A tyrosine on a helix of the target lies among small nonpolar residues, with arginines and lysines around the edges of the site. The target is an AlpA family transcriptional regulator from Pelomonas saccharophila, possibly just one domain of it, and the binder is a 126-residue nanobody.

Target sequence: MARLLRIESVLAQTGQARTTHYECVAAGTMTSPIKIGPRASAWPDDEVDAIVKARIGGATDDDLRRLVTRLHAERKALAAQREASHAA

Starting nanobody: QVQLVESGGGLVQAGDSLRLSCAASGRTFSDYSMGWFRQALGKEREFVAVILWIDDFTYYTDSVKGRFTISRDNAKNTVYLQMNSLKPEDTAVYYCARGDEFGLIRPDGLQPDVYWGQGTQVTVSS

A model of the two together, with the target as the first chain:
């Protein structure tokens, strides 16, 4: 099961400044955060890890946008599974 | 169900300013990122600006940086686009958009599932 990382932990893993991280979120080269409380957000650690590994492997921004699209689709699949379980 | 209603479009002259509004109905407004896209006649819809739900962080396409400002009023469930120093190249139908609960409006035109408004025409004459 994935862990949820707060921004400080995410930045430690990406090596990016806070502003750069949010620019990546807005530009689609980092996944969007999950709301975990009032004014609190986090990122799944497996998503952050996947993006860091892609950058190490020389991924372009277009490669990263495709990866982020896939990661967001996986979130939708998790939400659909939860709703199906509640309906049972 | 989410409905987005744009307003504030019109005919203006180059150098003028215009403020667009987008009123959102339905689900909690403040939980979502909001954005503006535009589509000129005969062109693909393109990203203009987004305001993230987190910290109201803003991001703009290069051609509007310094001229356009996106903002939101969570009490009124409204997002705004202040457009200054308008150019004829800004002529387009402007669409308000809301990201889904798992995605964000992306600047490259590859978009998550989003809700769209019907659009408002902005025409900038030289």
């Amino acid at each position: 099961m994935a862990r949820l990382l707060r921004i400080e932990s995410v930045l430690a893993q990406t090596g990016q400044a806070r502003t750069t991280h949010y620019e990546c979120v807005a530009a689609g080269t980092m996944t969007s955060p999950i709301k975990i409380g009032p004014r609190a957000s986090a990122w799944p650690d497996d998503e952050v890890d996947a993006i860091v590994k892609a950058r190490i492997g020389g991924a372009t921004d277009d490669d990263l946008r495709r990866l982020v699209t896939r990661l967001h689709a996986e979130r939708k699949a998790l939400a659909a599974q939860r709703e199906a379980s509640h309906a049972a | 169900q989410v409905q987005l209603v744009e307003s504030g479009g019109g005919l203006v002259q180059a150098g003028d300013s215009l403020r667009l509004s987008c009123a959102a109905s339905g689900r909690t407004f403040s939980d979502y990122s909001m954005g503006w896209f535009r589509q000129a006649l005969g062109k693909e819809r393109e990203f203009v600006a987004v305001i993230l739900w987190i910290d109201d962080f803003t991001y703009y396409t290069d051609s509007v940086k310094g001229r356009f400002t996106i903002s939101r009023d969570n009490a009124k469930n409204t997002v705004y686009l202040q457009m200054n120093s308008l150019k004829p190249e800004d002529t387009a139908v402007y669409y308000c958009a809301r990201g889904d609960e798992f995605g964000l409006i992306r600047p490259d035109g590859l978009q998550p599932d989003v809700y769209w408004g019907q659009g408002t025409q902005v025409t900038v004459s030289s």

Every structure and effect on binding here is a computed estimate, presumably reasonable but not measured. Residues are numbered sequentially along each chain, not by an antibody scheme.

That tyrosine is target Y22, and the nanobody's CDR2 loop meets it with I54 and F57. CDR1 reaches target K35, while CDR3 stretches toward target R65 and K76. Each trial makes replacements in the parent, the best nanobody so far.

Trial 1. What does R106->H + P107->W do in CDR3, where R106 grazes target A26, G28 and T69, and P107 rests on target A27?

Result: Predicted binding is essentially unchanged, and the parent stays. H106 packs against target A26 and A27 and hydrogen-bonds to the A26 backbone, while W107 only brushes A27. The gain and loss may cancel.

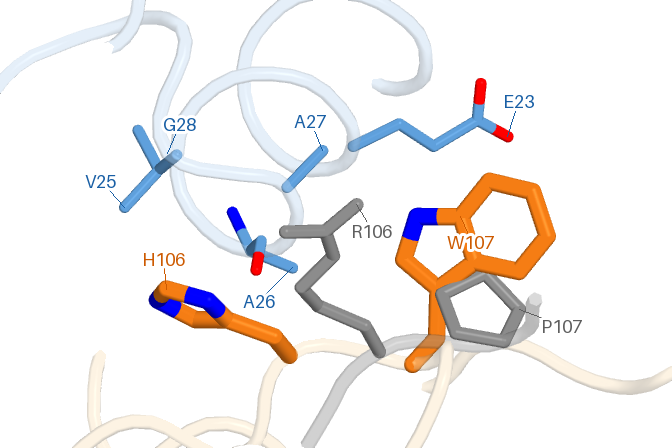
R106->H + P107->W near target A26, A27 and G28, with the old binder laid onto the new pose, old side chains gray, new ones orange and target residues blue. Here and below, any dashes link polar atoms that lie close in one sampled model; the text follows the consensus of the predictions, so the two can differ.

Trial 2. Binder Y59 lies against target A26 and A27, while R106 skims the surface nearby. How does Y59->L + R106->Y fare?

Result: Predicted binding is improved, and this becomes the parent. L59 hardly reaches target A26, but Y106 covers target A26, A27, G28 and R65, plausibly because a flat ring fits well over small residues. Elsewhere, binder E101 takes over from D113 in a salt bridge with target K76, and binder L104 shifts from target V25 to S32.

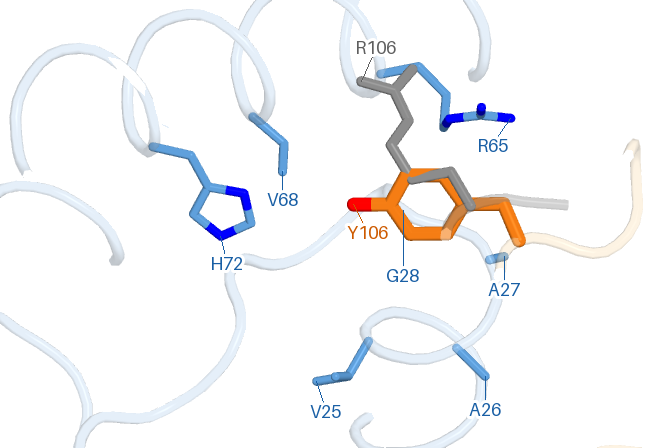
R106->Y with target A26, A27, G28 and R65.

Trial 3. What follows from L52->E + L59->Y + L104->N + L110->P? Binder L52 contacts target Y22 and A26, L59 grazes A26, L104 meets target S32, and L110 has no steady partner.

Result: Predicted binding is far weaker. No reliable pose emerges, so the new contacts are unknown. Burying polar groups in place of leucines may be costly, and proline may distort CDR3.

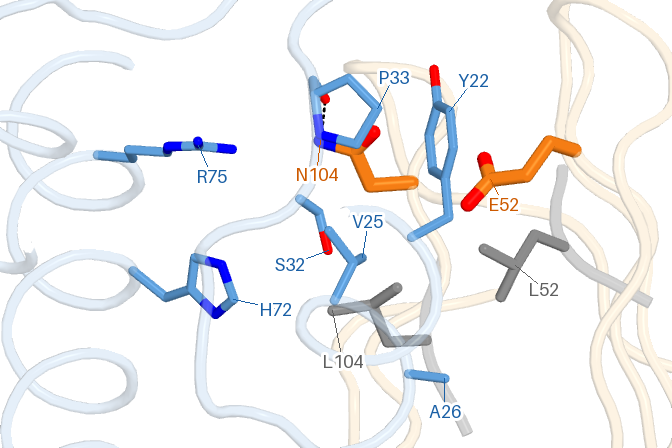
L52->E + L104->N with target Y22, V25, A26 and S32.

Trial 4. Binder F102 lies against target H72, R75 and K76, and its backbone hydrogen-bonds to target S32, which L104 also touches. Binder I54 meets target Y22 and P33, and binder S33 has no lasting contact. What about S33->A + I54->Y + F102->D + L104->V?

Result: The set is predicted to destabilize the complex greatly, and its pose is uncertain. Trading a broad ring for a small acid at 102 is one plausible cause, and crowding at 54 is another.

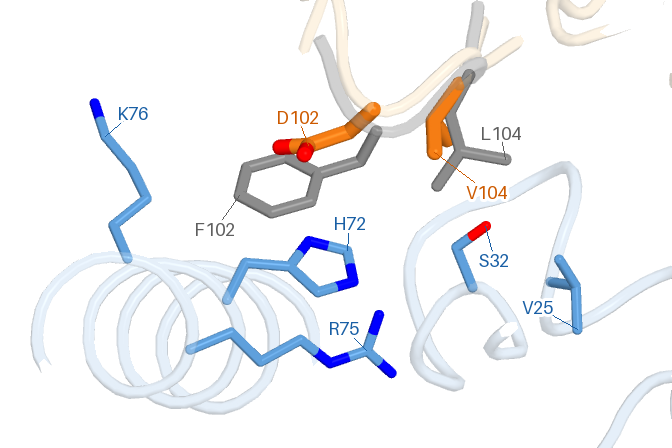
F102->D + L104->V laid onto the parent's pose, beside target S32, H72, R75 and K76.

Trial 5. How does D31->E + L52->M + L104->V + P107->V compare? Binder D31 forms a salt bridge with target K35, L52 touches target Y22 and A26, L104 meets target S32, and P107 brushes target A26 and A27.

Result: These replacements are expected to enhance affinity, and all are carried forward. M52 adds target V25 to its contacts, V104 stays on S32, and V107 sits against A26 with a hydrogen bond between their backbones. Unlike proline, valine has a backbone NH to donate, which may help offset the salt bridge that E31 gives up. Binder L59 also takes over from F57 on target E23.

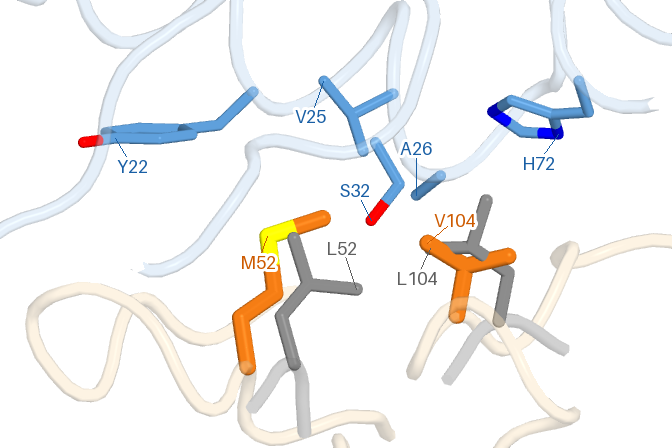
L52->M + L104->V with target Y22, V25, A26 and S32.

Trial 6. Binder F57 covers target T19 and Y22, L59 meets target E23, F102 lies on target H72 and K76, and the L110 backbone hydrogen-bonds to target R65. What does F57->H + L59->I + F102->L + L110->I do?

Result: Predicted binding is sharply reduced. H57 and I59 keep the same partners, but L102 loses K76 and I110 loses R65. Binder E101 and Y106 also lose packing on those two target residues, respectively, which suggests a loosened CDR3.

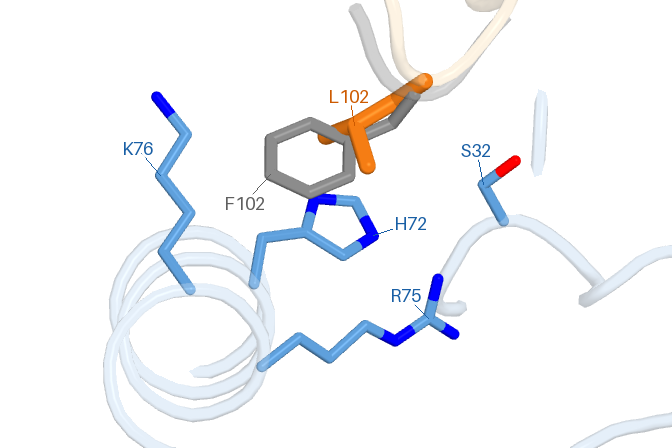
F102->L with target S32, H72, R75 and K76.

Trial 7. Target R65 forms a salt bridge with binder D108 and a hydrogen bond with the backbone of binder L110. What happens with D108->T + L110->Y?

Result: Predicted binding is weaker. T108 only grazes target A27 and R65, Y110 makes no steady contact, and binder Y106 slips off R65. Either the lost charge or a reshaped loop could be responsible, and this pair cannot separate them.

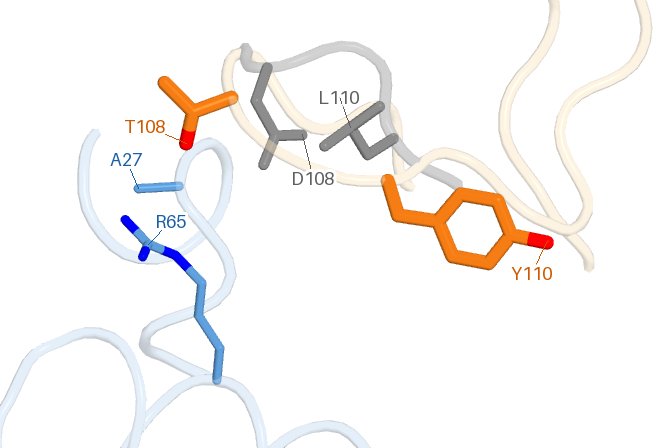
D108->T + L110->Y with target A27 and R65.

Trial 8. What comes of S30->D + I54->V + D108->T + V114->I? Binder I54 nestles against target Y22, P33 and W43, D108 pairs with target R65, and neither S30 nor V114 has a steady partner.

Result: The combination is predicted to stabilize the complex and becomes the parent. D30 forms a salt bridge with target K35, and V54 keeps Y22 and P33 while trading W43 for target S41. Binder E31 and W53 gain packing on target K35 and I34, respectively, while T108 and I114 make no lasting contact. A closer fit along this target strand may explain the gain. The D108 salt bridge appears dispensable, which turns suspicion toward L110->Y in trial 7.

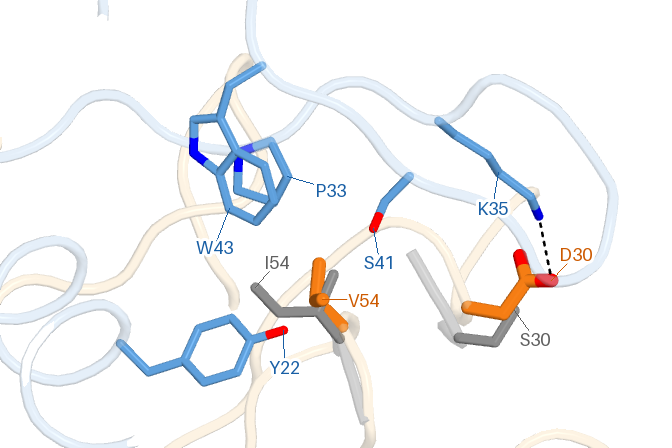
S30->D + I54->V with target Y22, P33, K35, S41 and W43.

Trial 9. Binder W53 spans target P33, I34, K35 and S41, and F102 spans target H72, R75 and K76. How does W53->I + F102->S fare?

Result: Affinity is expected to be greatly reduced. I53 retains only K35, S102 merely brushes target S32 and P33, and binder D30 loses its salt bridge. The smaller side chains probably cannot fill the space of the two rings.

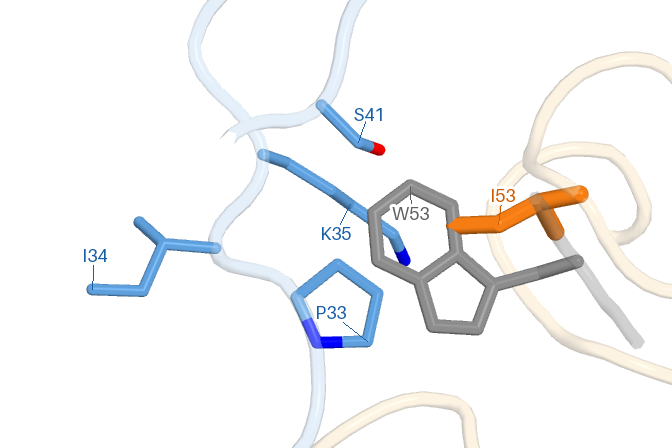
W53->I with target P33, I34, K35 and S41.

Trial 10. What about E31->V + F57->Y + F102->N + T108->S? Binder E31 leans on target K35, F57 on target T19 and Y22, and F102 on target H72, R75 and K76, while T108 has no regular contact.

Result: Predicted binding is reduced. V31 and Y57 preserve their positions' contacts, and S108 still has none. N102 keeps H72 and the backbone bond to target S32 but loses R75 and K76, the likeliest source of the decline.

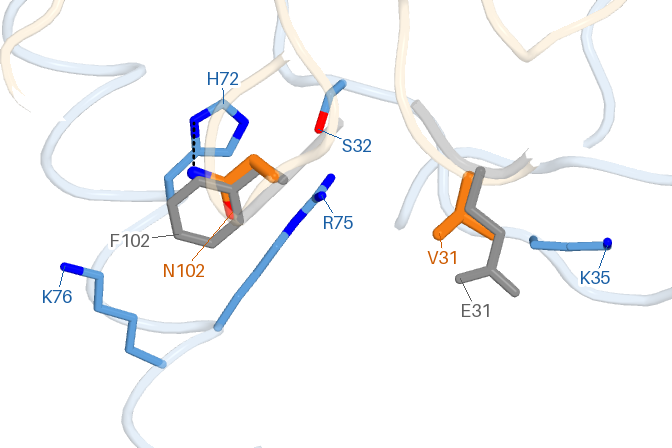
E31->V + F102->N with target S32, K35, H72, R75 and K76.

Trial 11. Binder D30 pairs with target K35, L59 touches target E23, I105 skims target A26, and D113 has no steady partner. What does D30->N + L59->P + I105->Y + D113->S bring?

Result: Predicted binding is much weaker, with no trustworthy pose to inspect. Neutralizing position 30 removes a charge pair, and proline at 59 could disturb the nanobody's own strand, but neither cause is isolated.

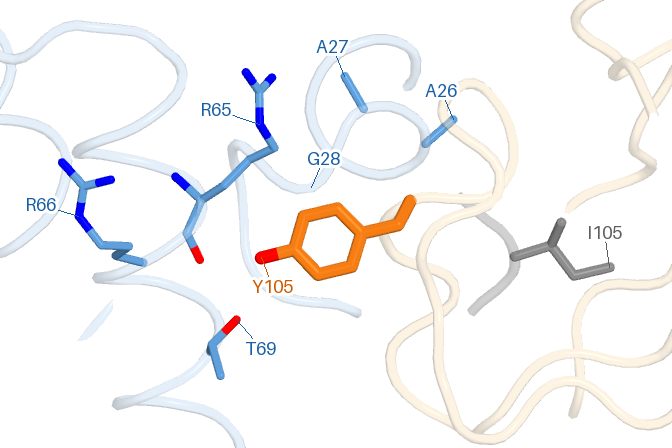
I105->Y laid onto the parent's pose, near target A26, G28, R65 and T69.

Trial 12. What is the effect of F102->Y + Y106->R, given that F102 lies along target H72, R75 and K76 and Y106 rests on target G28?

Result: The pair is predicted to destabilize the complex. Y102 touches H72 and hydrogen-bonds to its backbone but no longer packs against R75 or K76. R106 keeps G28 and hydrogen-bonds to target T69. The added polar bonds apparently do not repay the lost packing.

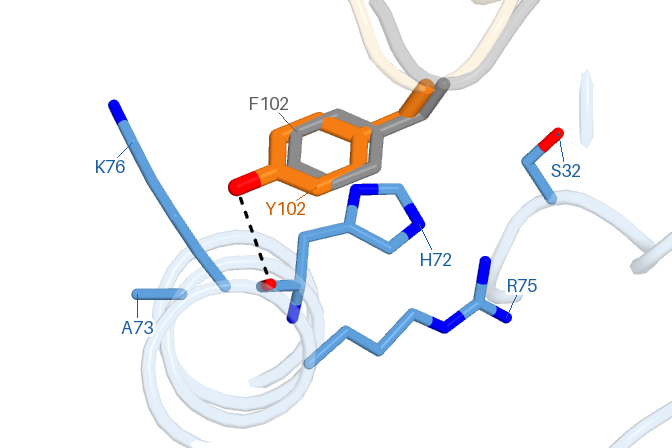
F102->Y with target S32, H72, R75 and K76.

Trial 13. With binder W53 on target P33, I34, K35 and S41, and F102 on target H72, R75 and K76, how does W53->M + F102->V compare?

Result: A large reduction in affinity is expected. M53 holds only P33, and V102 packs only against H72, although its backbone bond to target S32 survives. Both are nonpolar, so size and shape seem to matter beyond hydrophobicity.

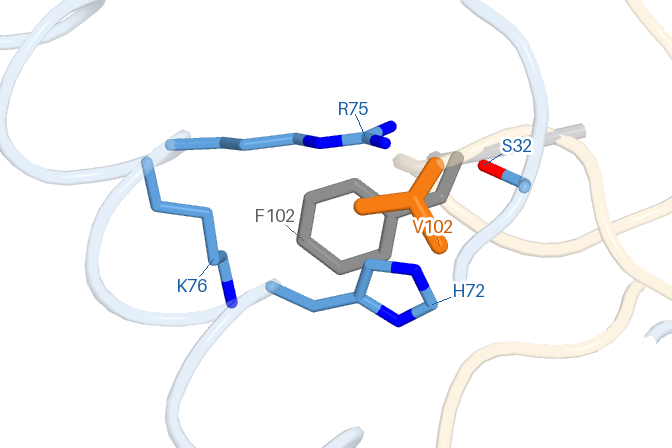
F102->V with target S32, H72, R75 and K76.

Trial 14. Binder L59 sits against target E23, and Y106 against target G28. What happens with L59->K + Y106->F?

Result: Predicted binding is far weaker. K59 forms a salt bridge with E23 and F106 covers target A27 and G28, while binder V107 loses its packing on target A26. These contacts do not readily explain so large a drop.

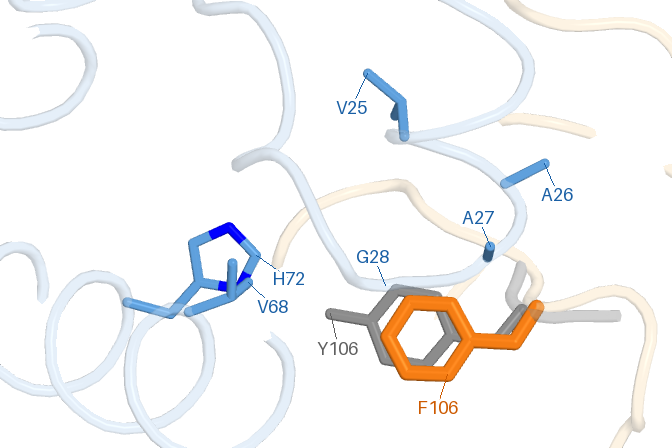
Y106->F with target A26, A27, G28 and V68.

Trial 15. What follows from E31->V + V54->D + F102->N + V107->R? Binder E31 touches target K35; V54 meets target Y22, P33 and S41; F102 covers target H72, R75 and K76; and V107 rests on target A26.

Result: The set is expected to reduce affinity. V31 keeps K35, and D54 adds hydrogen bonds to Y22 and S41, but binder D55 loses its own bond to Y22. N102 again gives up R75 and K76, and R107 keeps only the backbone bond to A26. Lost packing may outweigh the polar gains.

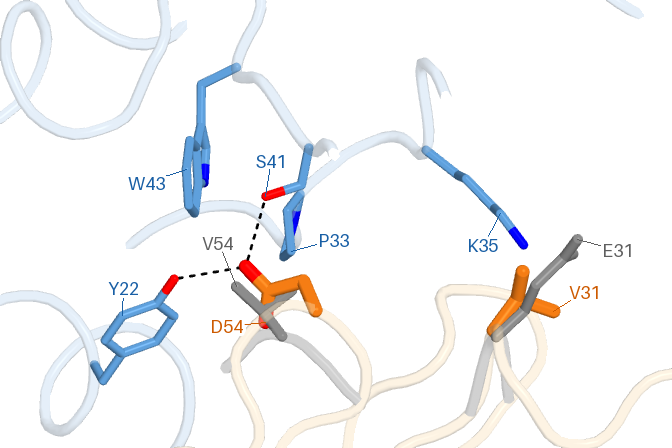
E31->V + V54->D with target Y22, P33, K35 and S41.

Trial 16. How does W53->P + F102->D fare, where the tryptophan covers target P33 through K35 and S41, and the phenylalanine covers target H72, R75 and K76?

Result: It is predicted to destabilize the complex severely. P53 has no steady contact. D102 hydrogen-bonds to H72 and forms a salt bridge with K76, yet this charge match seems unable to make up for removing both rings.

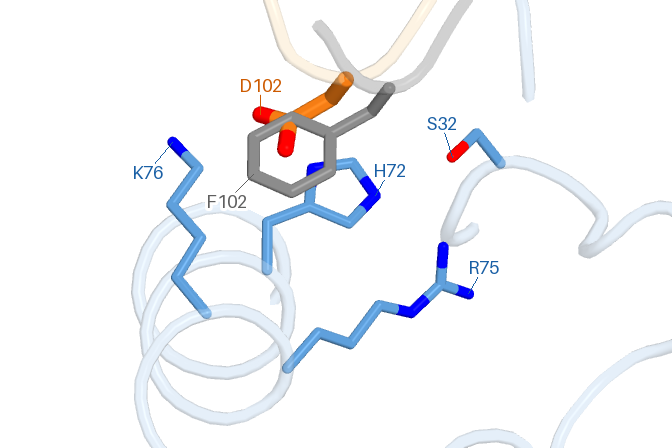
F102->D with target S32, H72, R75 and K76.

Trial 17. Binder D30 makes a salt bridge with target K35, and D113 has no lasting target contact. What does D30->E + D113->Y do?

Result: Predicted binding is greatly reduced, and the nanobody cannot be placed with confidence. The longer acid may fit K35 poorly, or D113 may support the shape of CDR3. Trial 11 also changes both positions, so the question stays open.

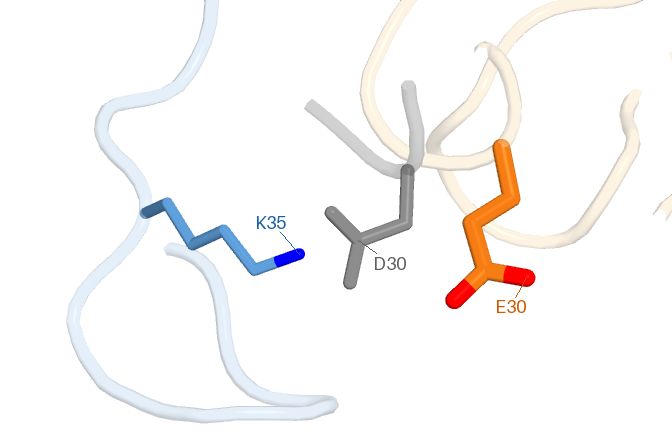
D30->E with target K35.

The best design overall is the parent from trial 8, with a confidently modelled interface and far stronger predicted binding than the start. It carries S30->D + D31->E + L52->M + I54->V + Y59->L + L104->V + R106->Y + P107->V + D108->T + V114->I.

Final nanobody: QVQLVESGGGLVQAGDSLRLSCAASGRTFDEYSMGWFRQALGKEREFVAVIMWVDDFTLYTDSVKGRFTISRDNAKNTVYLQMNSLKPEDTAVYYCARGDEFGVIYVTGLQPDIYWGQGTQVTVSS

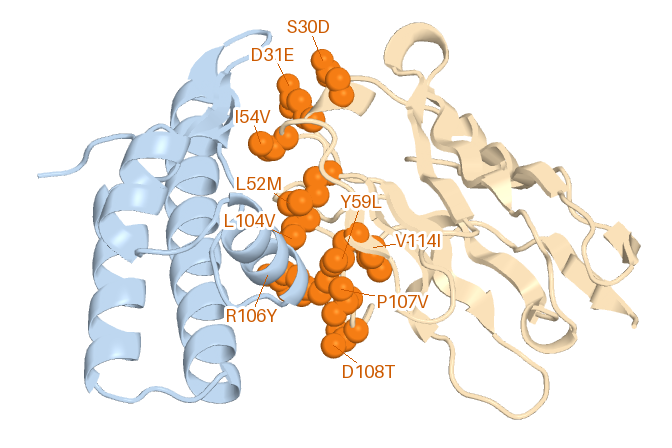
The whole final complex, with the target pale blue, the binder pale orange and side chains that differ from the start as orange spheres.

Because replacements always come in groups, what this target wants at any one position is an inference. The predictions most consistently favor two aromatic anchors on the binder: W53 across target P33, I34, K35 and S41, and F102 against target H72, R75 and K76. Every variant that replaces F102 fares worse, even with tyrosine, and those that also replace W53 all fare far worse.

Around the target's Y22 helix, the predictions favor nonpolar binder side chains at M52, V54, F57, L59, V104 and V107, with a backbone hydrogen bond from V107 to target A26 and the Y106 ring over target G28. At the edges they favor acids facing the target's basic residues: binder D30 with K35, D55 with R18, and E101 with K76. They disfavor shrinking the anchors or trading packing for extra hydrogen bonds and salt bridges. They also suggest caution at binder L110 and D113, where every set that includes a replacement weakens predicted binding, although neither residue is part of the final interface.